Q: The target is a YncE family protein from Flavobacteriales, possibly a single domain of it: MTKIYIANSFGNKDKVIFIIDNQKIYSVNSFGNKDKVVLIIDNQKIYTANSFGNNNKMILIIDGQKVYSANSFGNKDKIVLVIDGQKVHSANSFGNKNKVLFIIDNQKIYTANSFGNKDKCILINDGVYSLPELIACLSRISTF

The starting binder is this nanobody, numbered sequentially like the target: EVQLVESGGGLVQAGGSLRLSCVASGIDIPPAKLAWYRQPPGNERDWVATINIIKTEYADSVKGRFTVSRDNAKNTLYLQMNSLEPEDTATYYCWDEDDEIWGQGTLVTVSS

A: All structures and binding outcomes here are computed, and none has been checked by experiment.

Q: Is Ile53Leu/Glu97Asp bad news for binding?

A: Yes, predicted binding is weaker than for the reference, the best design so far. In CDR2, Ile53 rests against target Ile6 and Ile141; in CDR3, Glu97 hydrogen-bonds to target Thr143. The shorter Asp might not reach that partner, but the mutant cannot be placed reliably, so neither swap can be singled out.

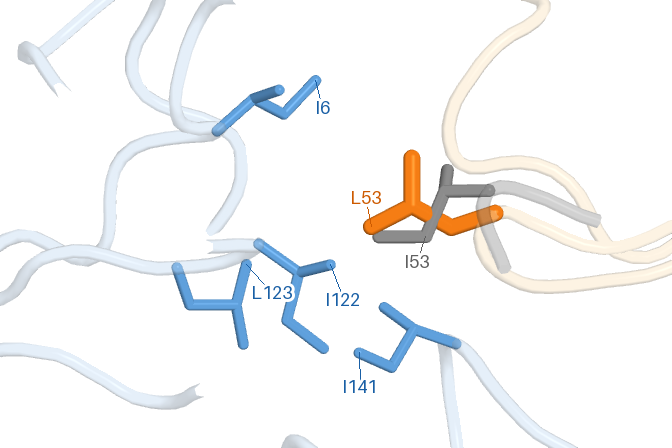
Ile53Leu near target Ile6, Ile122, Leu123 and Ile141, with the old side chain gray, the new one orange and target residues blue. These views use one predicted model apiece and draw its polar contacts as dashes; the text goes by what most predictions agree on, which may be fewer bonds.

Q: What does Pro30Val/Lys33Asn in CDR1 do to binding?

A: It weakens predicted binding. Pro30 lies against target Ile6 and Lys15. Lys33 hydrogen-bonds to the backbone of target Ser139 and Ser142 while running alongside Arg140 and Ile141. Val gives up proline's rigidity and Asn lacks lysine's reach and charge. Either could matter, as the mutant's position is uncertain.

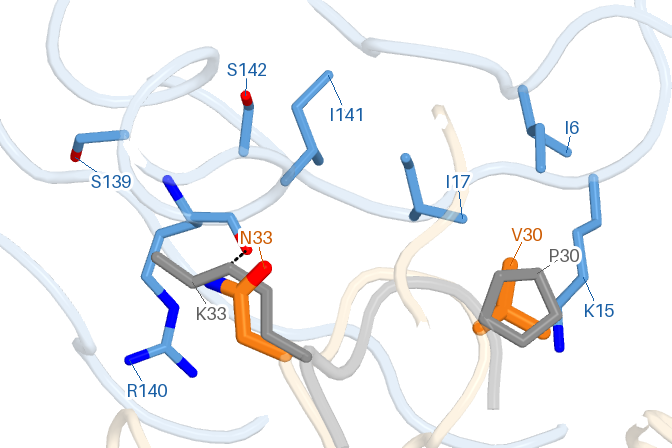
Pro30Val/Lys33Asn near target Ile6, Lys15 and Ser139 to Ser142.

Q: Tighter or looser binding after Asp28Met/Pro31Glu?

A: Much looser, by prediction. These CDR1 swaps replace Asp28, which only grazes target Val28, and Pro31, which sits against target Ile17 and Phe18. A charge beside those hydrophobic residues is plausibly costly, though no dependable pose emerges to confirm it.

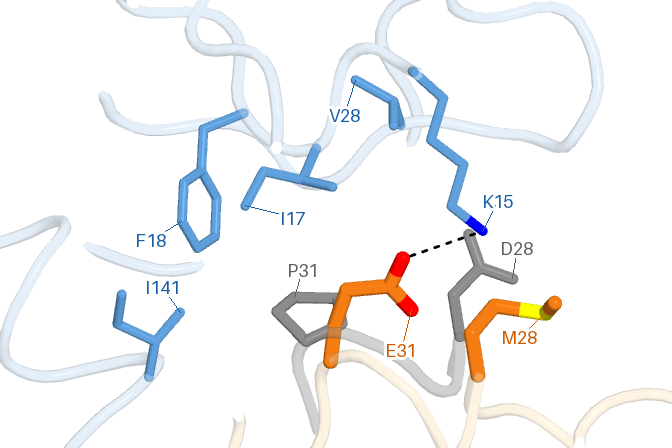
Asp28Met/Pro31Glu near target Lys15, Ile17, Phe18 and Val28.

Q: Is Ile54Gln/Glu97Thr worse at binding than the reference?

A: Yes, it is predicted to be worse. Ile54 in CDR2 nestles among target Phe102, Thr111, Ile122 and Ser142, a largely hydrophobic patch that may suit polar Gln poorly. Thr97 may also be too short to reach target Thr143. The mutant's own contacts are unresolved.

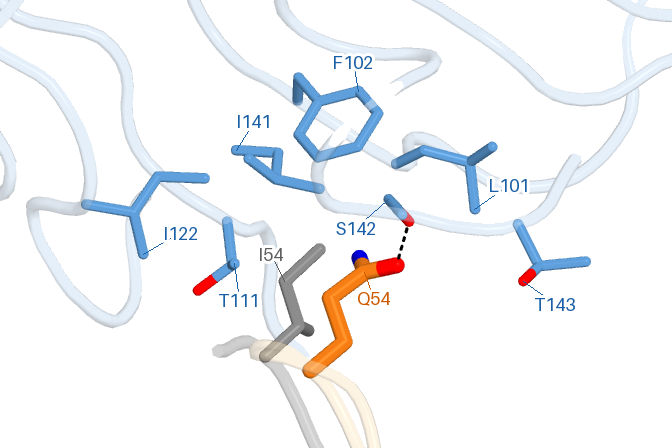
Ile54Gln near target Phe102, Thr111, Ile122 and Ser142.

Q: Does Pro30Phe/Ile53Leu make the binder less effective?

A: Yes, far less effective in the prediction. Both original residues touch target Ile6, so the swaps disturb neighboring parts of one surface. Bulky Phe might crowd it or reshape CDR1, but with no trustworthy placement, that remains a guess.

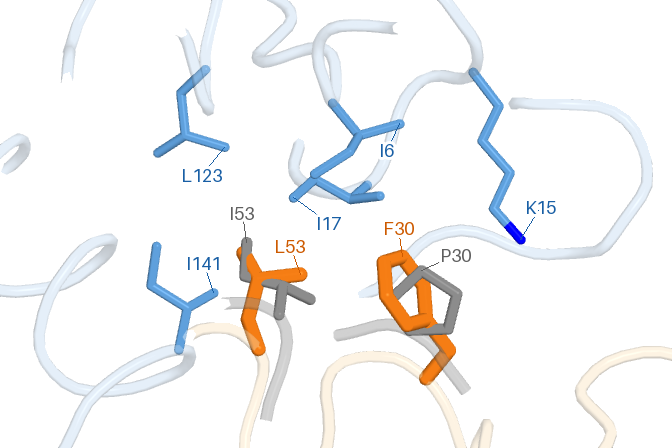
Pro30Phe/Ile53Leu near target Ile6, Lys15 and Ile141.

Q: Tell me whether Ile54Tyr/Asp98Gly gains or loses affinity.

A: Neither; predicted affinity is about the same. Tyr54 keeps isoleucine's partners and adds a hydrogen bond to target Ser142, while the backbone of binder Pro30 gains one to target Lys15. In CDR3, Gly98 gives up most of the contact Asp had with target Arg140. Gains and losses may cancel, and the starting design remains the reference.

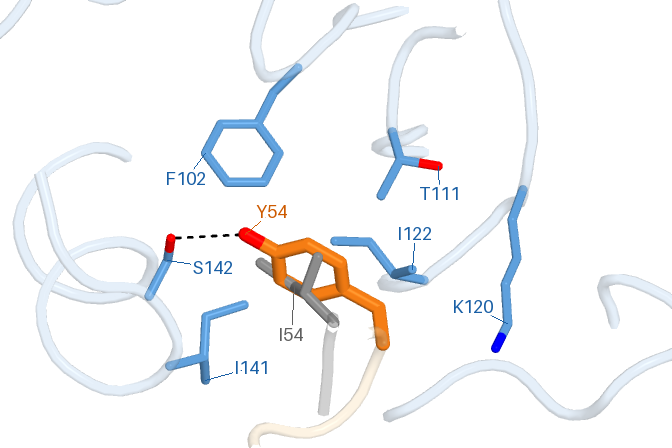
Ile54Tyr near target Phe102, Thr111, Ile122 and Ser142.

Q: Is Ile54Val/Asp98Gly bad news for binding?

A: Yes, predicted binding drops. Its contacts cannot be read with confidence, but it differs from the previous mutant only at position 54. With Gly98 present, Tyr therefore does better than Val, perhaps by covering more of the patch around target Phe102.

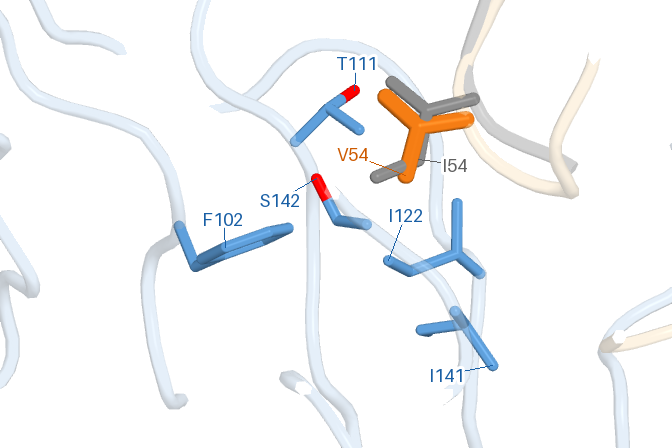
Ile54Val near target Phe102, Thr111, Ile122 and Ser142.

Q: What does Asp98Asn do to binding?

A: It strengthens predicted binding, and this mutant becomes the reference. Asn98 still leans on target Arg140, at the end of a helix, and now hydrogen-bonds to its backbone. The amide can donate a hydrogen bond where a carboxylate cannot, which probably explains the gain.

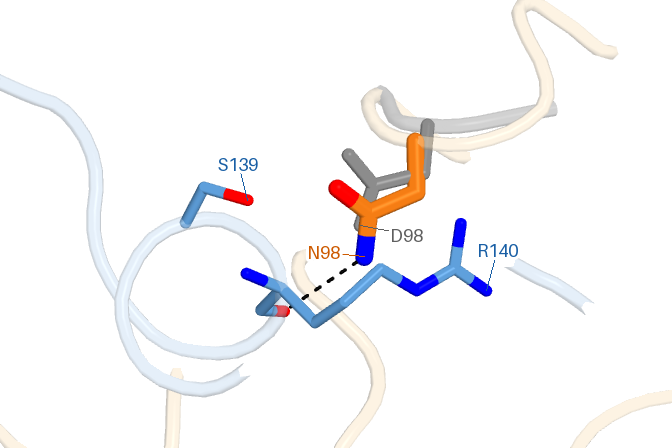
Asp98Asn beside target Ser139 and Arg140.

Q: Tighter or looser after Ile53Leu/Ile54Val?

A: Tighter, as modelled, and both swaps carry forward. Leu53 keeps target Ile6 and Ile141 and adds a backbone-to-backbone hydrogen bond with Ile141. The smaller Val54 holds on to target Phe102 and Ser142 but loses Ile122. Together they may let CDR2 settle closer. Each appears in earlier mutants that fare worse, so the accompanying swaps seem to matter.

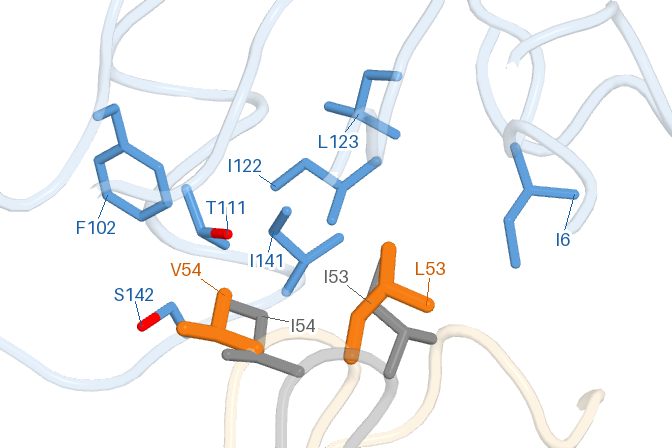
Ile53Leu/Ile54Val near target Ile6, Phe102, Ile122, Ile141 and Ser142.

Q: Is Asn52Asp/Glu97Met worse at binding than the reference?

A: No, it is predicted to be better and becomes the new reference. In CDR2, Asn52 simply touches target Ile141; Asp52 also meets Ser142 and hydrogen-bonds to both the side chain and backbone of Thr143. Met97 trades glutamate's hydrogen bond to that threonine for nonpolar contact. Binder Val54 shifts from target Phe102 and Ser142 toward Thr111. Asp seems to take over the polar role while Met lies alongside, though neither is tested alone.

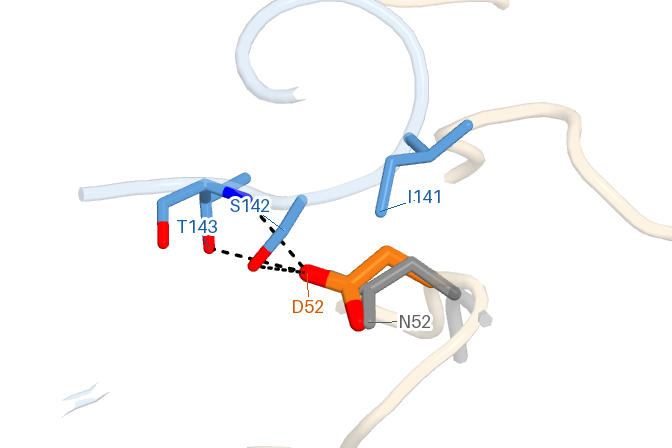
Asn52Asp beside target Ile141, Ser142 and Thr143.

Q: Does Leu53Arg make the binder less effective?

A: Yes, predicted binding is far weaker. Arg53 retains leucine's contacts with target Ile6 and Ile141, backbone bond included. However, binder Pro31 loses target Ile17 and Ile141, and binder Val54 loses target Ile122. A long, charged side chain probably fits this hydrophobic spot badly and displaces its neighbors.

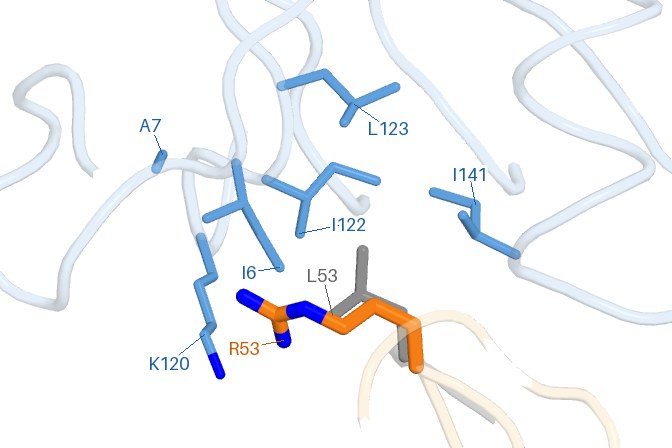
Leu53Arg near target Ile6, Ile122, Leu123 and Ile141.

Q: Tell me whether Leu53Ile gains or loses affinity.

A: It loses predicted affinity. Ile53 touches target Ile122 instead of Ile6 and lacks the backbone bond to Ile141, and binder Lys55 loses its hydrogen bond to target Ser142. This lone swap shows that Leu is preferred in this setting, perhaps because isoleucine's branch near the backbone hinders a close approach.

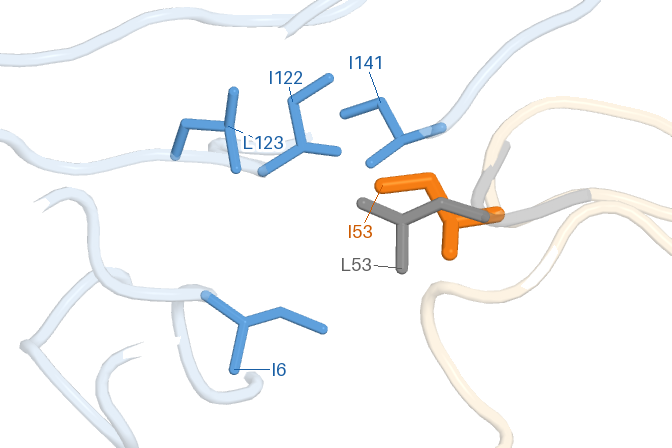
Leu53Ile near target Ile6, Ile122, Leu123 and Ile141.

Q: Is Lys33Arg/Asp52Gly bad news for binding?

A: Yes, predicted binding falls sharply. Arg33 exchanges lysine's bond to the backbone of target Ser139 for bonds to Thr143 and the Ser142 backbone. Gly52 makes no lasting contact, so aspartate's grip on target Thr143 disappears. Binder Leu53 also loses its backbone bond, and Val54 leaves target Thr111 and Ile122. That suggests a loosened CDR2, although Arg may share responsibility.

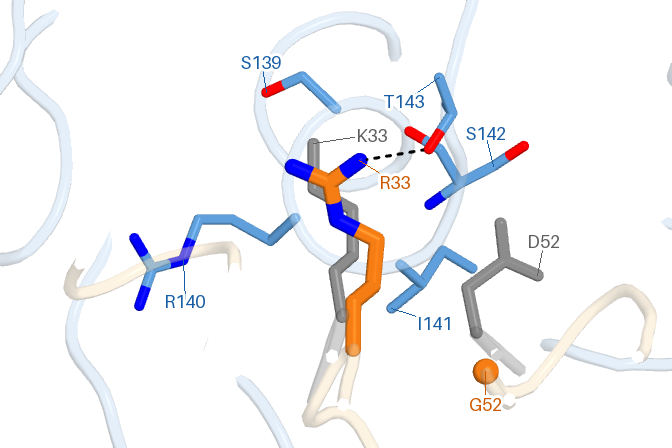
Lys33Arg/Asp52Gly along target Ser139 to Thr143.

Q: What does Pro30Trp/Asn98Tyr do to binding?

A: It greatly weakens predicted binding. Trp30 touches target Ile6 and Lys15 but lacks proline's backbone bond to Lys15. Tyr98 reaches target Thr48 and Ile59 and stays against Arg140, without asparagine's backbone bond. Binder Lys55 also loses bonds to target Ser142 and Thr143. The large rings seem to add surface at the expense of well-placed hydrogen bonds.

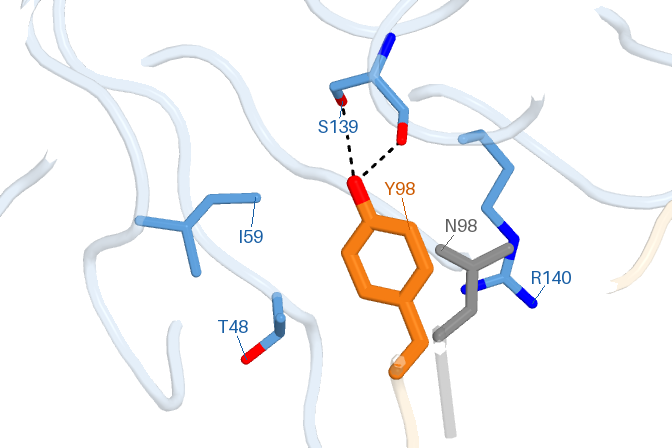
Asn98Tyr near target Thr48, Ile59 and Arg140.

Q: Tighter or looser after Lys55Pro/Asp99Asn?

A: Much looser, according to the prediction. Lys55 in CDR2 hydrogen-bonds to target Ser142 and Thr143, and Asp99 in CDR3 forms a salt bridge with target Arg140. Neither replacement keeps a stable contact: Pro has no hydrogen-bond donor, and Asn has no charge. Binder Lys33 also slips away from target Arg140 and Ile141. How the cost divides is unclear.

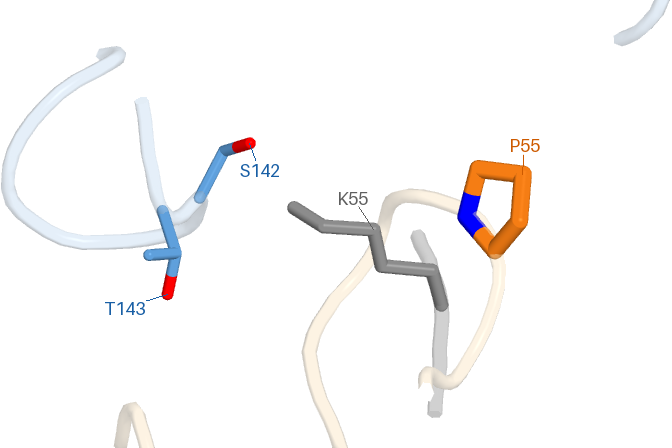
Lys55Pro beside target Ser142 and Thr143.

Q: Is Val54Ile/Asn98Asp worse at binding than the reference?

A: No, it is predicted to be about equivalent, so the reference stays. Ile54 adds target Phe102 and Ser142 to valine's Thr111 and Ile122. Asp98 trades the backbone bond to target Arg140 for a salt bridge with it. Meanwhile, binder Asp28 loses its salt bridge to target Lys15. These changes may offset one another.

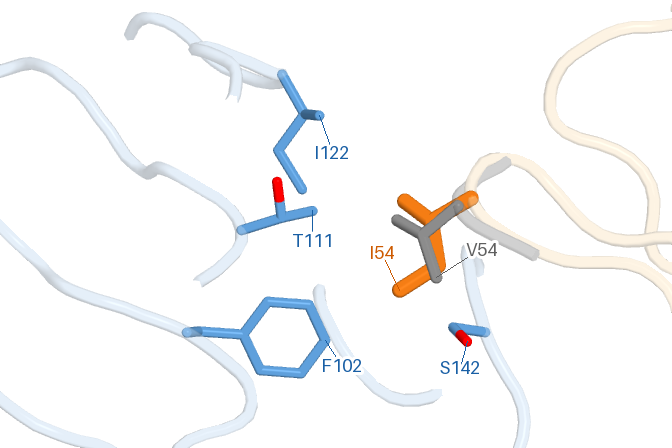
Val54Ile near target Phe102, Thr111, Ile122 and Ser142.

Q: Which design comes out best overall?

A: The one carrying Asn52Asp/Ile53Leu/Ile54Val/Glu97Met/Asp98Asn. It is predicted to bind far better than the start, with moderate confidence in the modelled interface.

Its sequence is: EVQLVESGGGLVQAGGSLRLSCVASGIDIPPAKLAWYRQPPGNERDWVATIDLVKTEYADSVKGRFTVSRDNAKNTLYLQMNSLEPEDTATYYCWDMNDEIWGQGTLVTVSS

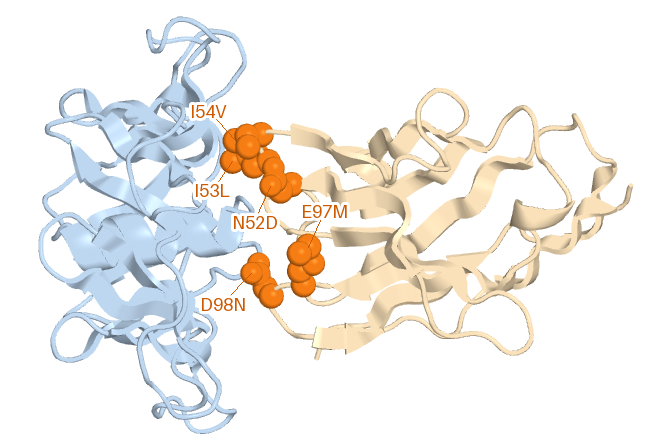
The final complex, with the target pale blue, the binder pale orange and side chains that differ from the start as orange spheres.

Q: What does this target want from a binder?

A: The predictions favor a binder that surrounds target Ser139 to Thr143, where a helix runs into a loop with accessible backbone. Binder Lys33, Asp52 and Lys55 supply hydrogen bonds there, with Met97 against target Thr143. Target Arg140 takes a salt bridge from binder Asp99 and a backbone bond from Asn98, although Asp98 does comparably when paired with Ile54.

On the adjoining strands, the predictions favor hydrophobic side chains of the right shape. Binder Leu53 suits target Ile6 and Ile141, and Pro31 suits target Ile17. Position 54, by target Thr111 and Ile122, accepts Val, Ile or Tyr depending on the other swaps. At the edges, binder Asp28 and the Pro30 backbone hold target Lys15, while binder Glu100 pairs with target Lys57.

The clearest things to avoid are Arg at 53 and, less severely, Ile there. With less certainty, since these swaps come in pairs, the predictions also disfavor replacing the CDR1 prolines, putting Gln at 54 or Tyr at 98, and changing the polar anchors Lys33, Asp52, Lys55 and Asp99.